A phenylalanine on a β-strand, flanked by a helix and a loop, marked the site on the target, an ATP-dependent DNA ligase from Bacillota. The binder was a 121-residue nanobody. All structures and binding changes described here were computational predictions, not experimental observations.

Target sequence: MPGARSRDWLKVKRRSEMLAVVVGYTNPTGRPGGLLLGAYRDGRLRYIGRVGSGLSGADLAAIRHHLPSGPCPLAEIPRLRERFGGDPGPVVWVEPLLTVRVSFTEWTEEGRLRDPVVVGFSAEPPEAAVIP

Starting nanobody: QVQLQESGGGLVQPGGSLRLSCAASGRTVSTSAVSWFRQAPGKEREFVAVALWRIGFIFYADSVQGRFTVSRDDAKNTVYLQMNSLKPEDTAVYYCAIGDIGTNPDYVKYWGQGTQVTVSA

In silico complex, binder last:
């Protein structure tokens, strides 16, 4: 929206963008689910967090319909337990084929995206999704 | 700069067929995410189809599933929307979009002028 610069009021909170690989999704039942995201460092696909914002129900349906499920594609199986004790529910791991552009505020000390929001699907190949 | 030119709209009877074209420049369609949207009078733009051919990711809105098909011609850098079994409810201006896009029109950066499709007896 080049003519509508509503982000001037929001400059207090700076956001970064990066390319991430969809490596799985959560909550196939009843509630909106999230995507599990990865990115490459040194040729190894590493977990960088879960995102639930920026996705439509149609986006999630498209992902569930088209991405083949399989074994976890991550170099290391991540600890997914929420900080406040909840199990995020069943995880479906998918082949790491689809990239998304994601905005976020910062990297946590654990190497995760803070406050991630999906901006859109990307045509870039998975190997283009690298940790800076 | 990405430029998109939609064409192929027109007037068609219910049950008929029409093929829309989206000629692109500044971006290669075969290596891009490509989406189709439509806007009926008085309504919000809505998702019709998204294609990411590199990985076989092609998804349609429920209202058009089974009737519409996305394809491409790489030599012409053009995307097509084949619309079969058209209904009056398909009447709208149709837009294509290319880039980092999915099913949400709010994230489309560039809109073309669109092409009008009218389905009436």
């Amino acid at each position: 929206m080049p003519g509508a610069r509503s982000r001037d009021w929001l400059k207090v909170k700076r956001r970064s963008e990066m390319l991430a690989v969809v490596v799985g999704y959560t909550n196939p039942t009843g509630r909106p689910g999230g995507l599990l995201l990865g990115a490459y460092r040194d040729g190894r696909l590493r977990y960088i967090g879960r995102v639930g914002s920026g996705l439509s129900g149609a986006d999630l349906a498209a992902i569930r319909h088209h991405l083949p499920s399989g074994p976890c594609p991550l170099a290391e199986i991540p600890r997914l337990r929420e900080r406040f004790g909840g199990d995020p529910g069943p995880v479906v791991w998918v082949e790491p084929l689809l990239t998304v552009r994601v905005s976020f505020t910062e990297w946590t000390e654990e190497g995760r995206l803070r406050d991630p929001v999906v901006v859109g699907f990307s045509a870039e190949p998975p190997e283009a999704a690298v940790i800076p | 700069q990405v430029q998109l030119q939609e064409s192929g709209g027109g007037l068609v009877q219910p049950g008929g067929s029409l093929r829309l074209s989206c000629a692109a420049s500044g971006r290669t369609v075969s290596t891009s995410a490509v989406s189709w949207f439509r806007q009926a009078p008085g309504k919000e733009r809505e998702f019709v189809a998204v294609a990411l051919w590199r990985i076989g990711f092609i998804f349609y809105a429920d209202s058009v599933q089974g009737r519409f098909t996305v394809s491409r011609d790489d030599a012409k850098n053009t995307v097509y929307l084949q619309m079969n079994s058209l209904k009056p409810e398909d009447t709208a201006v149709y837009y294509c979009a290319i880039g980092d896009i999915g099913t949400n029109p709010d994230y489309v950066k560039y809109w073309g002028q669109g092409t009008q499709v009218t389905v009436s007896a």

Numbering ran sequentially along each chain, with no antibody scheme. At the start, the nanobody's CDR3 paired its backbone with that phenylalanine, target Phe121, while CDR2 stretched from the helix bearing target His66 to the loop around target Ala123. Each step introduced mutations into the parent sequence, the best nanobody so far.

## Step 1: Positions 58, 100 and 101

Ile58→Thr, Asp100→Gly and Ile101→Val ranked far worse than the start. Binder Asp100 had formed a salt bridge with target Arg101, which glycine cannot make, whereas the two isoleucines had bonded through their backbones. The missing charge was a plausible cause, but the model found no reliable placement for the mutant.

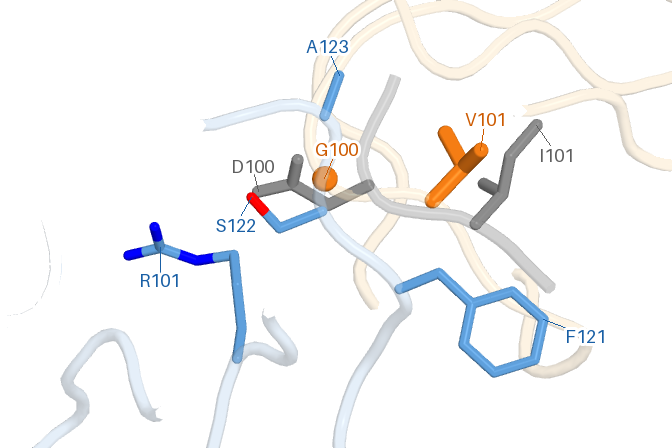
Asp100→Gly and Ile101→Val, with old side chains gray, new ones orange, and target Arg101, Phe121, Ser122 and Ala123 blue. Dashes in these pictures mark polar contacts in a single prediction; some don't hold up in repeat predictions, and the text doesn't count them.

## Step 2: Positions 58, 59 and 100

Ile58→Gln, Phe59→Ile and Asp100→Asn were predicted to impair binding. Binder residue 58 lost its backbone hydrogen bond to target His66, and residue 59 left the helix for target Phe121. Asn100, similar in shape to aspartate but uncharged, lay against target Ala123 and Glu124 with no salt bridge. Any of these losses could have contributed.

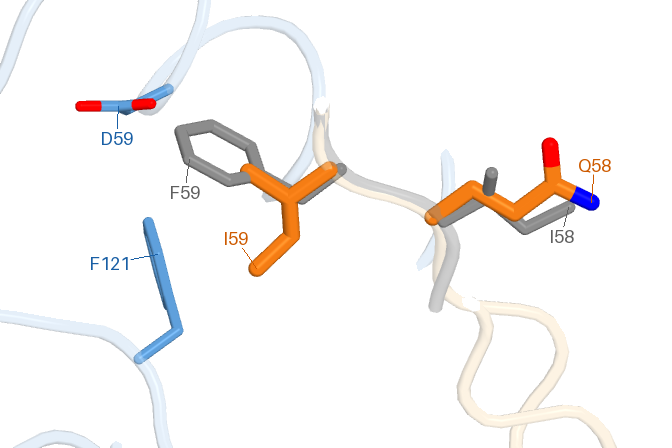
Phe59→Ile and Ile58→Gln near target Asp59 and Phe121, with the old binder overlaid on the new pose.

## Step 3: Positions 31 and 32

Thr31→Asn and Ser32→Lys left the ranking about the same. These CDR1 positions only grazed target Ala123 before and after, so the new amide and charge probably had little to act on. The starting nanobody remained the parent sequence.

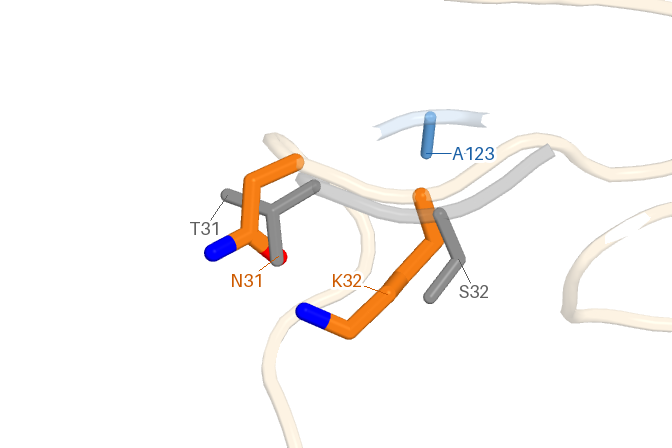
Ser32→Lys and Thr31→Asn beside target Ala123.

## Step 4: Positions 54, 55 and 59

With Arg54→Leu, Ile55→Val and Phe59→Met, the nanobody was much less likely to bind, by the model. Binder Arg54 had hydrogen-bonded to the backbone of target Ala123 and Glu124, which a leucine side chain cannot do. Ile55 had rested on target Leu97 and Leu98, but the shorter valine scarcely reached Leu97. Met59 still found contacts, although the whole binder shifted.

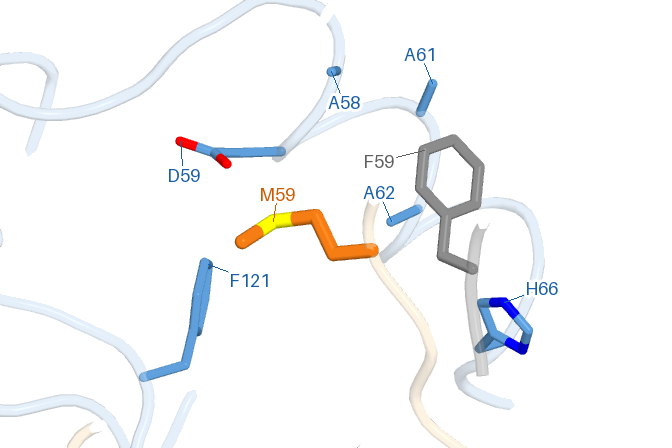
Phe59→Met among target Asp59, Ala62, His66 and Phe121.

## Step 5: Positions 33, 55 and 101

Ala33→Pro, Ile55→Leu and Ile101→Val were predicted to improve binding, and all three entered the parent sequence. Proline packed against target Ser122 and Ala123, where alanine had only brushed the surface. Leu55 stayed on target Leu98, and Val101 kept the backbone pairing with target Phe121.

Elsewhere, binder Asn104 and Tyr107 gained hydrogen bonds to the backbone of target Gly54, and Tyr107 also bonded to target Asp59. Fuller packing or a better-seated CDR3 may have helped, but no single mutation could be credited.

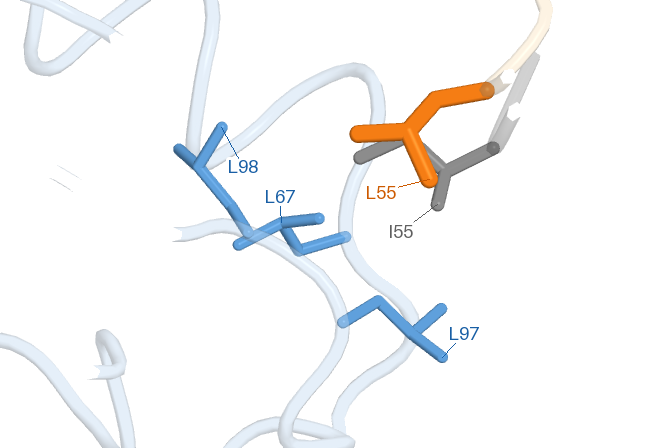
Ile55→Leu beside target Leu67, Leu97 and Leu98.

## Step 6: Positions 31, 32 and 103

Thr31→Ile, Ser32→Arg and Thr103→Ser ranked worse than the new parent sequence. The CDR1 residues remained peripheral. Binder Ser103 preserved the side-chain hydrogen bonds to target Ser56 and Asp59 but no longer packed against target Ala58 and Asp59. This suggested that threonine's methyl group mattered alongside its hydroxyl.

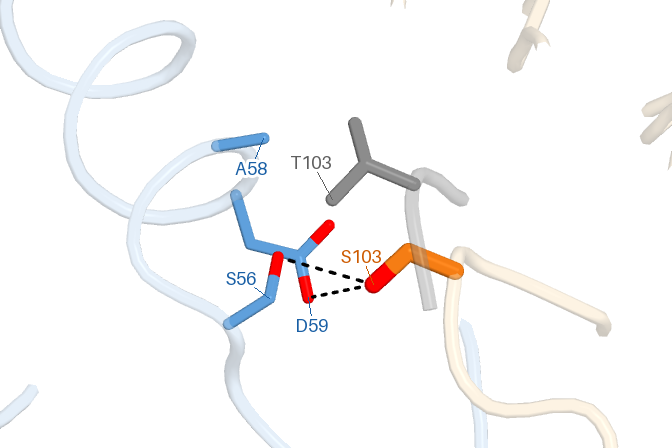
Thr103→Ser with target Ser56, Ala58 and Asp59.

## Step 7: Positions 55 and 57

Leu55→Trp and Phe57→Asn made binding far less likely, by the model. Binder Phe57 had covered a largely nonpolar patch formed by target Ala62, Ile63, His66 and Phe121. The small, polar asparagine reached only His66, though with a hydrogen bond. Trp55 added contact with target Leu97, but binder Ile58 and Phe59 lost their hold on target His66.

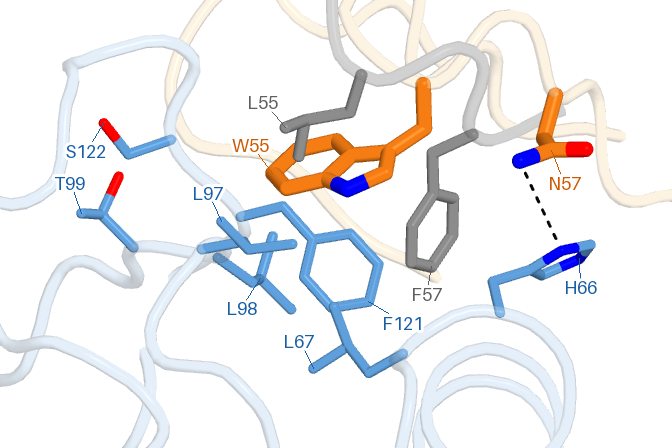
Phe57→Asn and Leu55→Trp near target His66, Leu97, Leu98 and Phe121.

## Step 8: Positions 54, 57 and 58

Arg54→Met, Phe57→Leu and Ile58→Val ranked far worse. In the parent sequence, Arg54 now only skimmed target Ala123, while Phe57 bridged the helix and target Phe121. The mutations removed a charge and a ring from CDR2 together, and without a trustworthy model of the complex the cause stayed unclear.

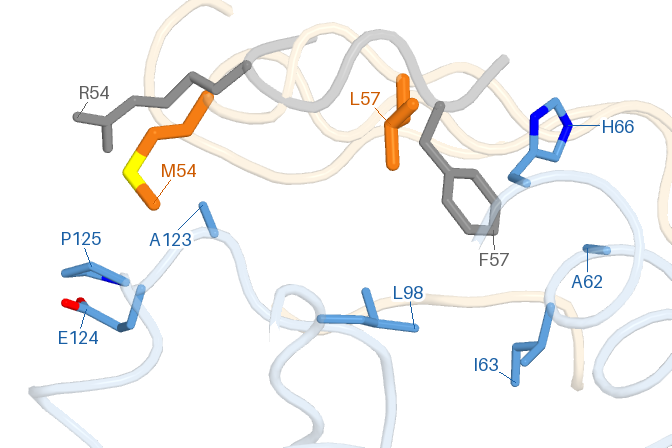
Phe57→Leu and Arg54→Met with target Ala62, His66, Ala123 and Glu124.

## Step 9: Positions 54 and 100

The pair Arg54→Leu and Asp100→Tyr was predicted to impair binding severely. No dependable pose emerged. A bulky, neutral tyrosine could not reproduce the salt bridge to target Arg101, which fitted the earlier results at binder position 100, though the loss of binder Arg54 may also have counted.

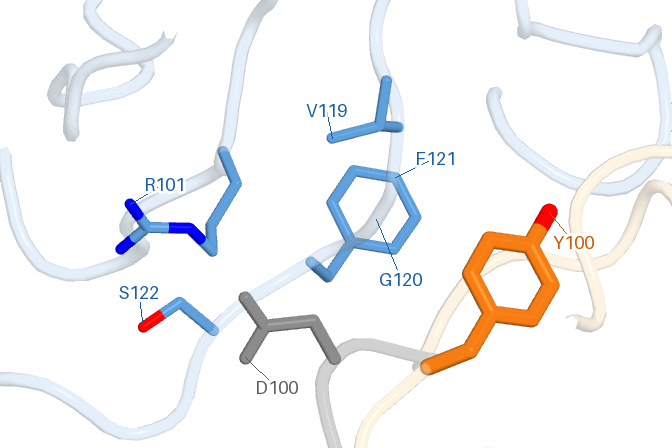
Asp100→Tyr near target Arg101 and the stretch from Val119 to Ser122.

## Step 10: Positions 58 and 107

After Ile58→Met and Tyr107→Arg, the design ranked far worse. Binder Tyr107 had lain across target Val118, Val119 and Gly120 while hydrogen-bonding to target Gly54 and Asp59. Neither new residue made lasting contact, and the nanobody moved. A flexible, charged arginine was probably a poor substitute for a flat ring on this nonpolar strand.

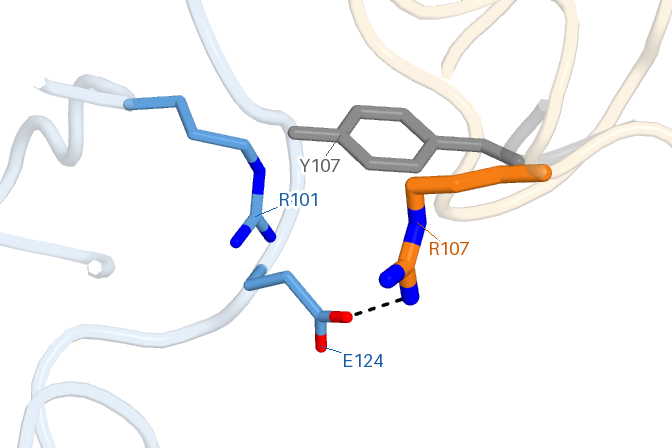
Tyr107→Arg with target Arg101 and Glu124, the old binder superimposed on the new pose.

## Step 11: Positions 103 and 107

Thr103→His with Tyr107→Val left the nanobody much less likely to bind, by the model. His103 still hydrogen-bonded to target Asp59 but no longer to target Ser56. Val107 hardly reached target Val119, suggesting that a nonpolar side chain there also needed size. In CDR2, Phe57 came away from target Ala62, Ile63 and Phe121.

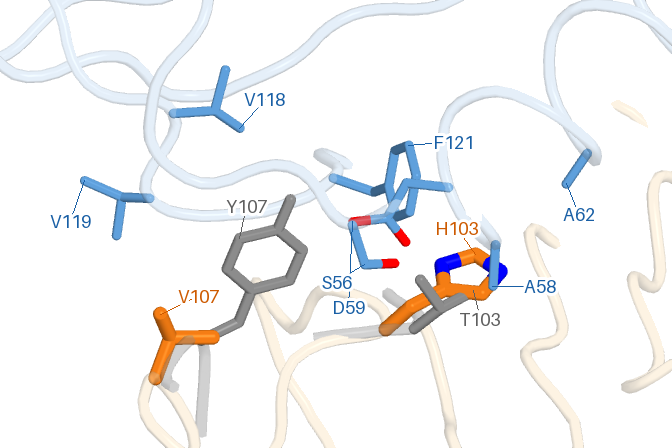
Thr103→His and Tyr107→Val among target Ser56, Asp59, Val119 and Phe121.

## Step 12: Positions 57, 58 and 102

Phe57→Tyr, Ile58→Ser and Gly102→Ala were predicted to impair binding greatly. In a shifted pose, Tyr57 retained only target His66, perhaps because its hydroxyl suited the nonpolar patch poorly. Ser58 lacked the backbone hydrogen bond to that histidine. Ala102 gained a backbone pairing with target Phe121, so a new hydrogen bond did not guarantee a better design.

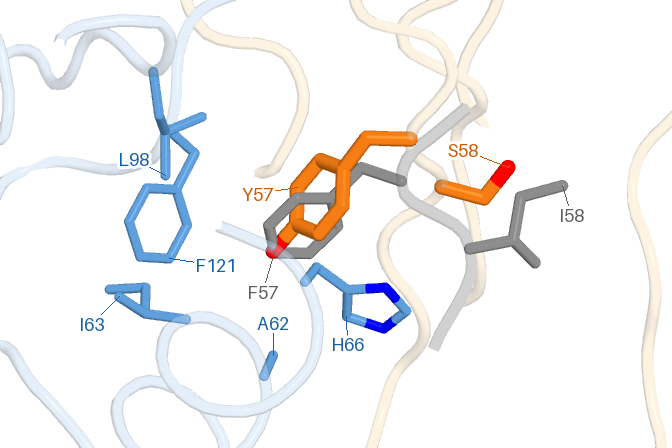
Phe57→Tyr and Ile58→Ser near target Ala62, Ile63, His66 and Phe121.

## Step 13: Positions 33 and 103

The reversion Pro33→Ala, combined with Thr103→Tyr, ranked far worse. Alanine gave up proline's packing against target Ser122 and Ala123. Tyr103 reached target Gly54 and Phe121 instead of bonding to target Ser56 and Asp59, and the binder was displaced. Its hydroxyl probably sat too far from the backbone to do threonine's job.

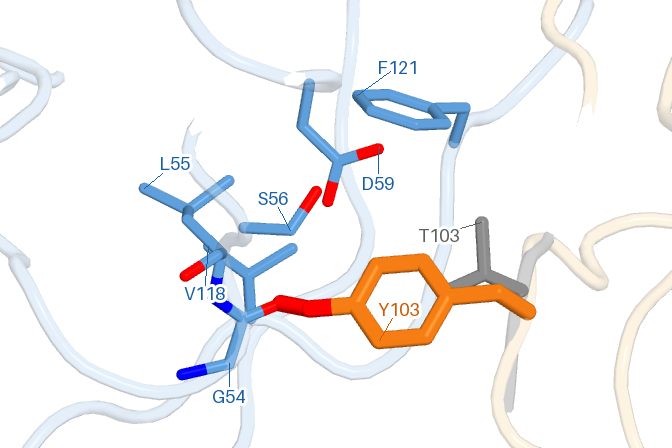
Thr103→Tyr with target Gly54, Ser56, Asp59 and Phe121, the old binder overlaid on the new pose.

## Step 14: Positions 56 and 57

Gly56→Ala and Phe57→Tyr made the design far less likely to bind, by the model. Tyr57 again touched only target His66, and Ala56 made no stable contact. Binder Ile58 lost its backbone bond to that histidine, and binder Phe59 left target Ala61 and His65. Either the added hydroxyl or the loss of glycine's flexibility could have unsettled CDR2.

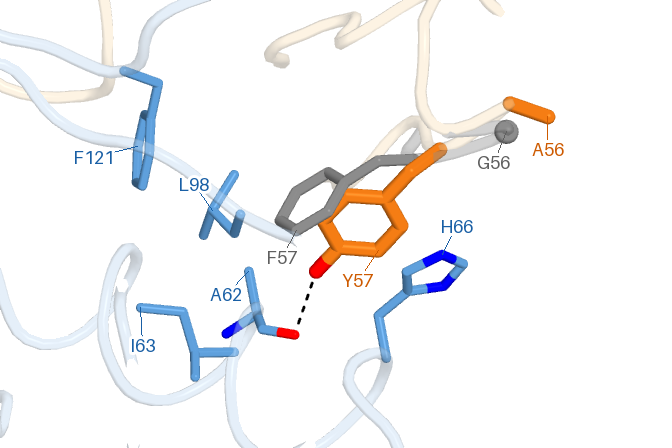
Phe57→Tyr and Gly56→Ala beside target Ala62, His66, Leu98 and Phe121.

## Step 15: Positions 57 and 58

Phe57→Ile and Ile58→Phe ranked better and were carried into the parent sequence. Their own contacts did not explain this: Ile57 packed only against target His66, as tyrosine had, and Phe58 merely grazed it. The benefit may have come through their neighbours. Binder Arg54 gained a hydrogen bond to the backbone of target Leu97, and binder Phe59 moved along the helix from target Ala61, His65 and His66 to target Ala58 and Asp59.

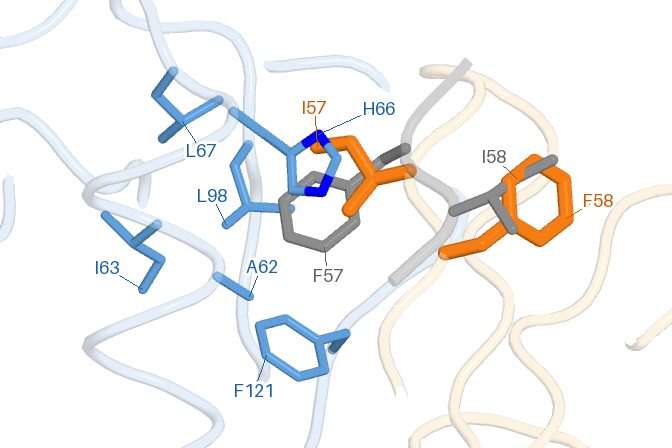
Phe57→Ile and Ile58→Phe with target Ala62, His66, Leu67 and Phe121.

## Step 16: Positions 50, 54 and 107

Together, Val50→Ile, Arg54→Leu and Tyr107→Met were predicted to impair binding sharply, and the model could not settle on a complex. In the parent sequence, Val50 had touched target Phe121, Arg54 had bonded to the backbone of target Leu97, Ala123 and Glu124, and Tyr107 had covered target Val117 and Val119. Lost hydrogen bonds, the missing ring and crowding at position 50 were all possible causes.

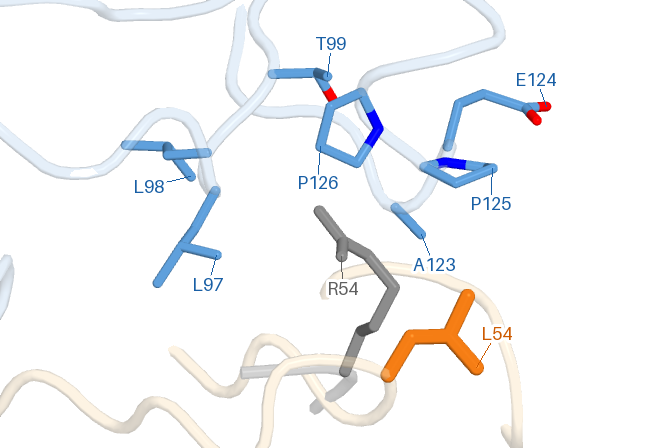
Arg54→Leu near target Leu97, Ala123, Glu124 and Pro125.

## Step 17: Positions 34 and 107

With Val34→Thr and Tyr107→Phe, the nanobody was more likely to bind, by the model, and both mutations were kept. Phe107 covered target Val117 and Val119 just as tyrosine had. The tyrosine hydroxyl no longer had a target partner in the parent sequence, so removing it may have suited this nonpolar surface. Binder residue 34 stayed off the target, but an indirect effect could not be excluded.

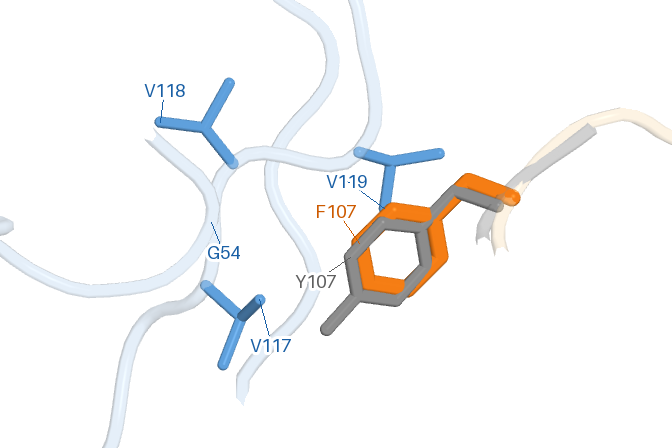
Tyr107→Phe with target Gly54, Val117, Val118 and Val119.

## The resulting design

The best design came from step 17 and ranked far better than the start, with a confidently predicted interface. It carried Ala33→Pro, Val34→Thr, Ile55→Leu, Phe57→Ile, Ile58→Phe, Ile101→Val and Tyr107→Phe.

Final nanobody: QVQLQESGGGLVQPGGSLRLSCAASGRTVSTSPTSWFRQAPGKEREFVAVALWRLGIFFYADSVQGRFTVSRDDAKNTVYLQMNSLKPEDTAVYYCAIGDVGTNPDFVKYWGQGTQVTVSA

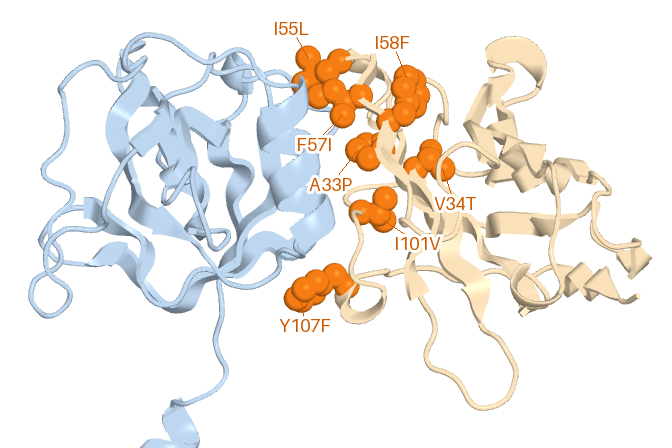
The whole final complex, with the target pale blue, the binder pale orange and side chains that differ from the start as orange spheres.

## What the target wanted

The predictions favored nonpolar side chains around target Phe121, supplied by binder Pro33, Leu52 and Phe59, with Val101 pairing to its backbone. Further out, they favored aliphatic Leu55 against target Leu97 and Leu98, nonpolar Ile57 against target His66, and an aromatic ring at binder position 107 over target Val117 and Val119.

The preferred polar residues were those present from the start: acidic Asp100 opposite target Arg101, compact Thr103 bonding to target Ser56 and Asp59, and long Arg54 donating hydrogen bonds to the target backbone.

Because mutations always came in groups, the lessons for single positions remained inferences. Within that limit, the predictions argued against neutralizing binder position 100, resizing 103, making 54 nonpolar, placing asparagine or tyrosine at 57, or removing the ring from 59 or 107.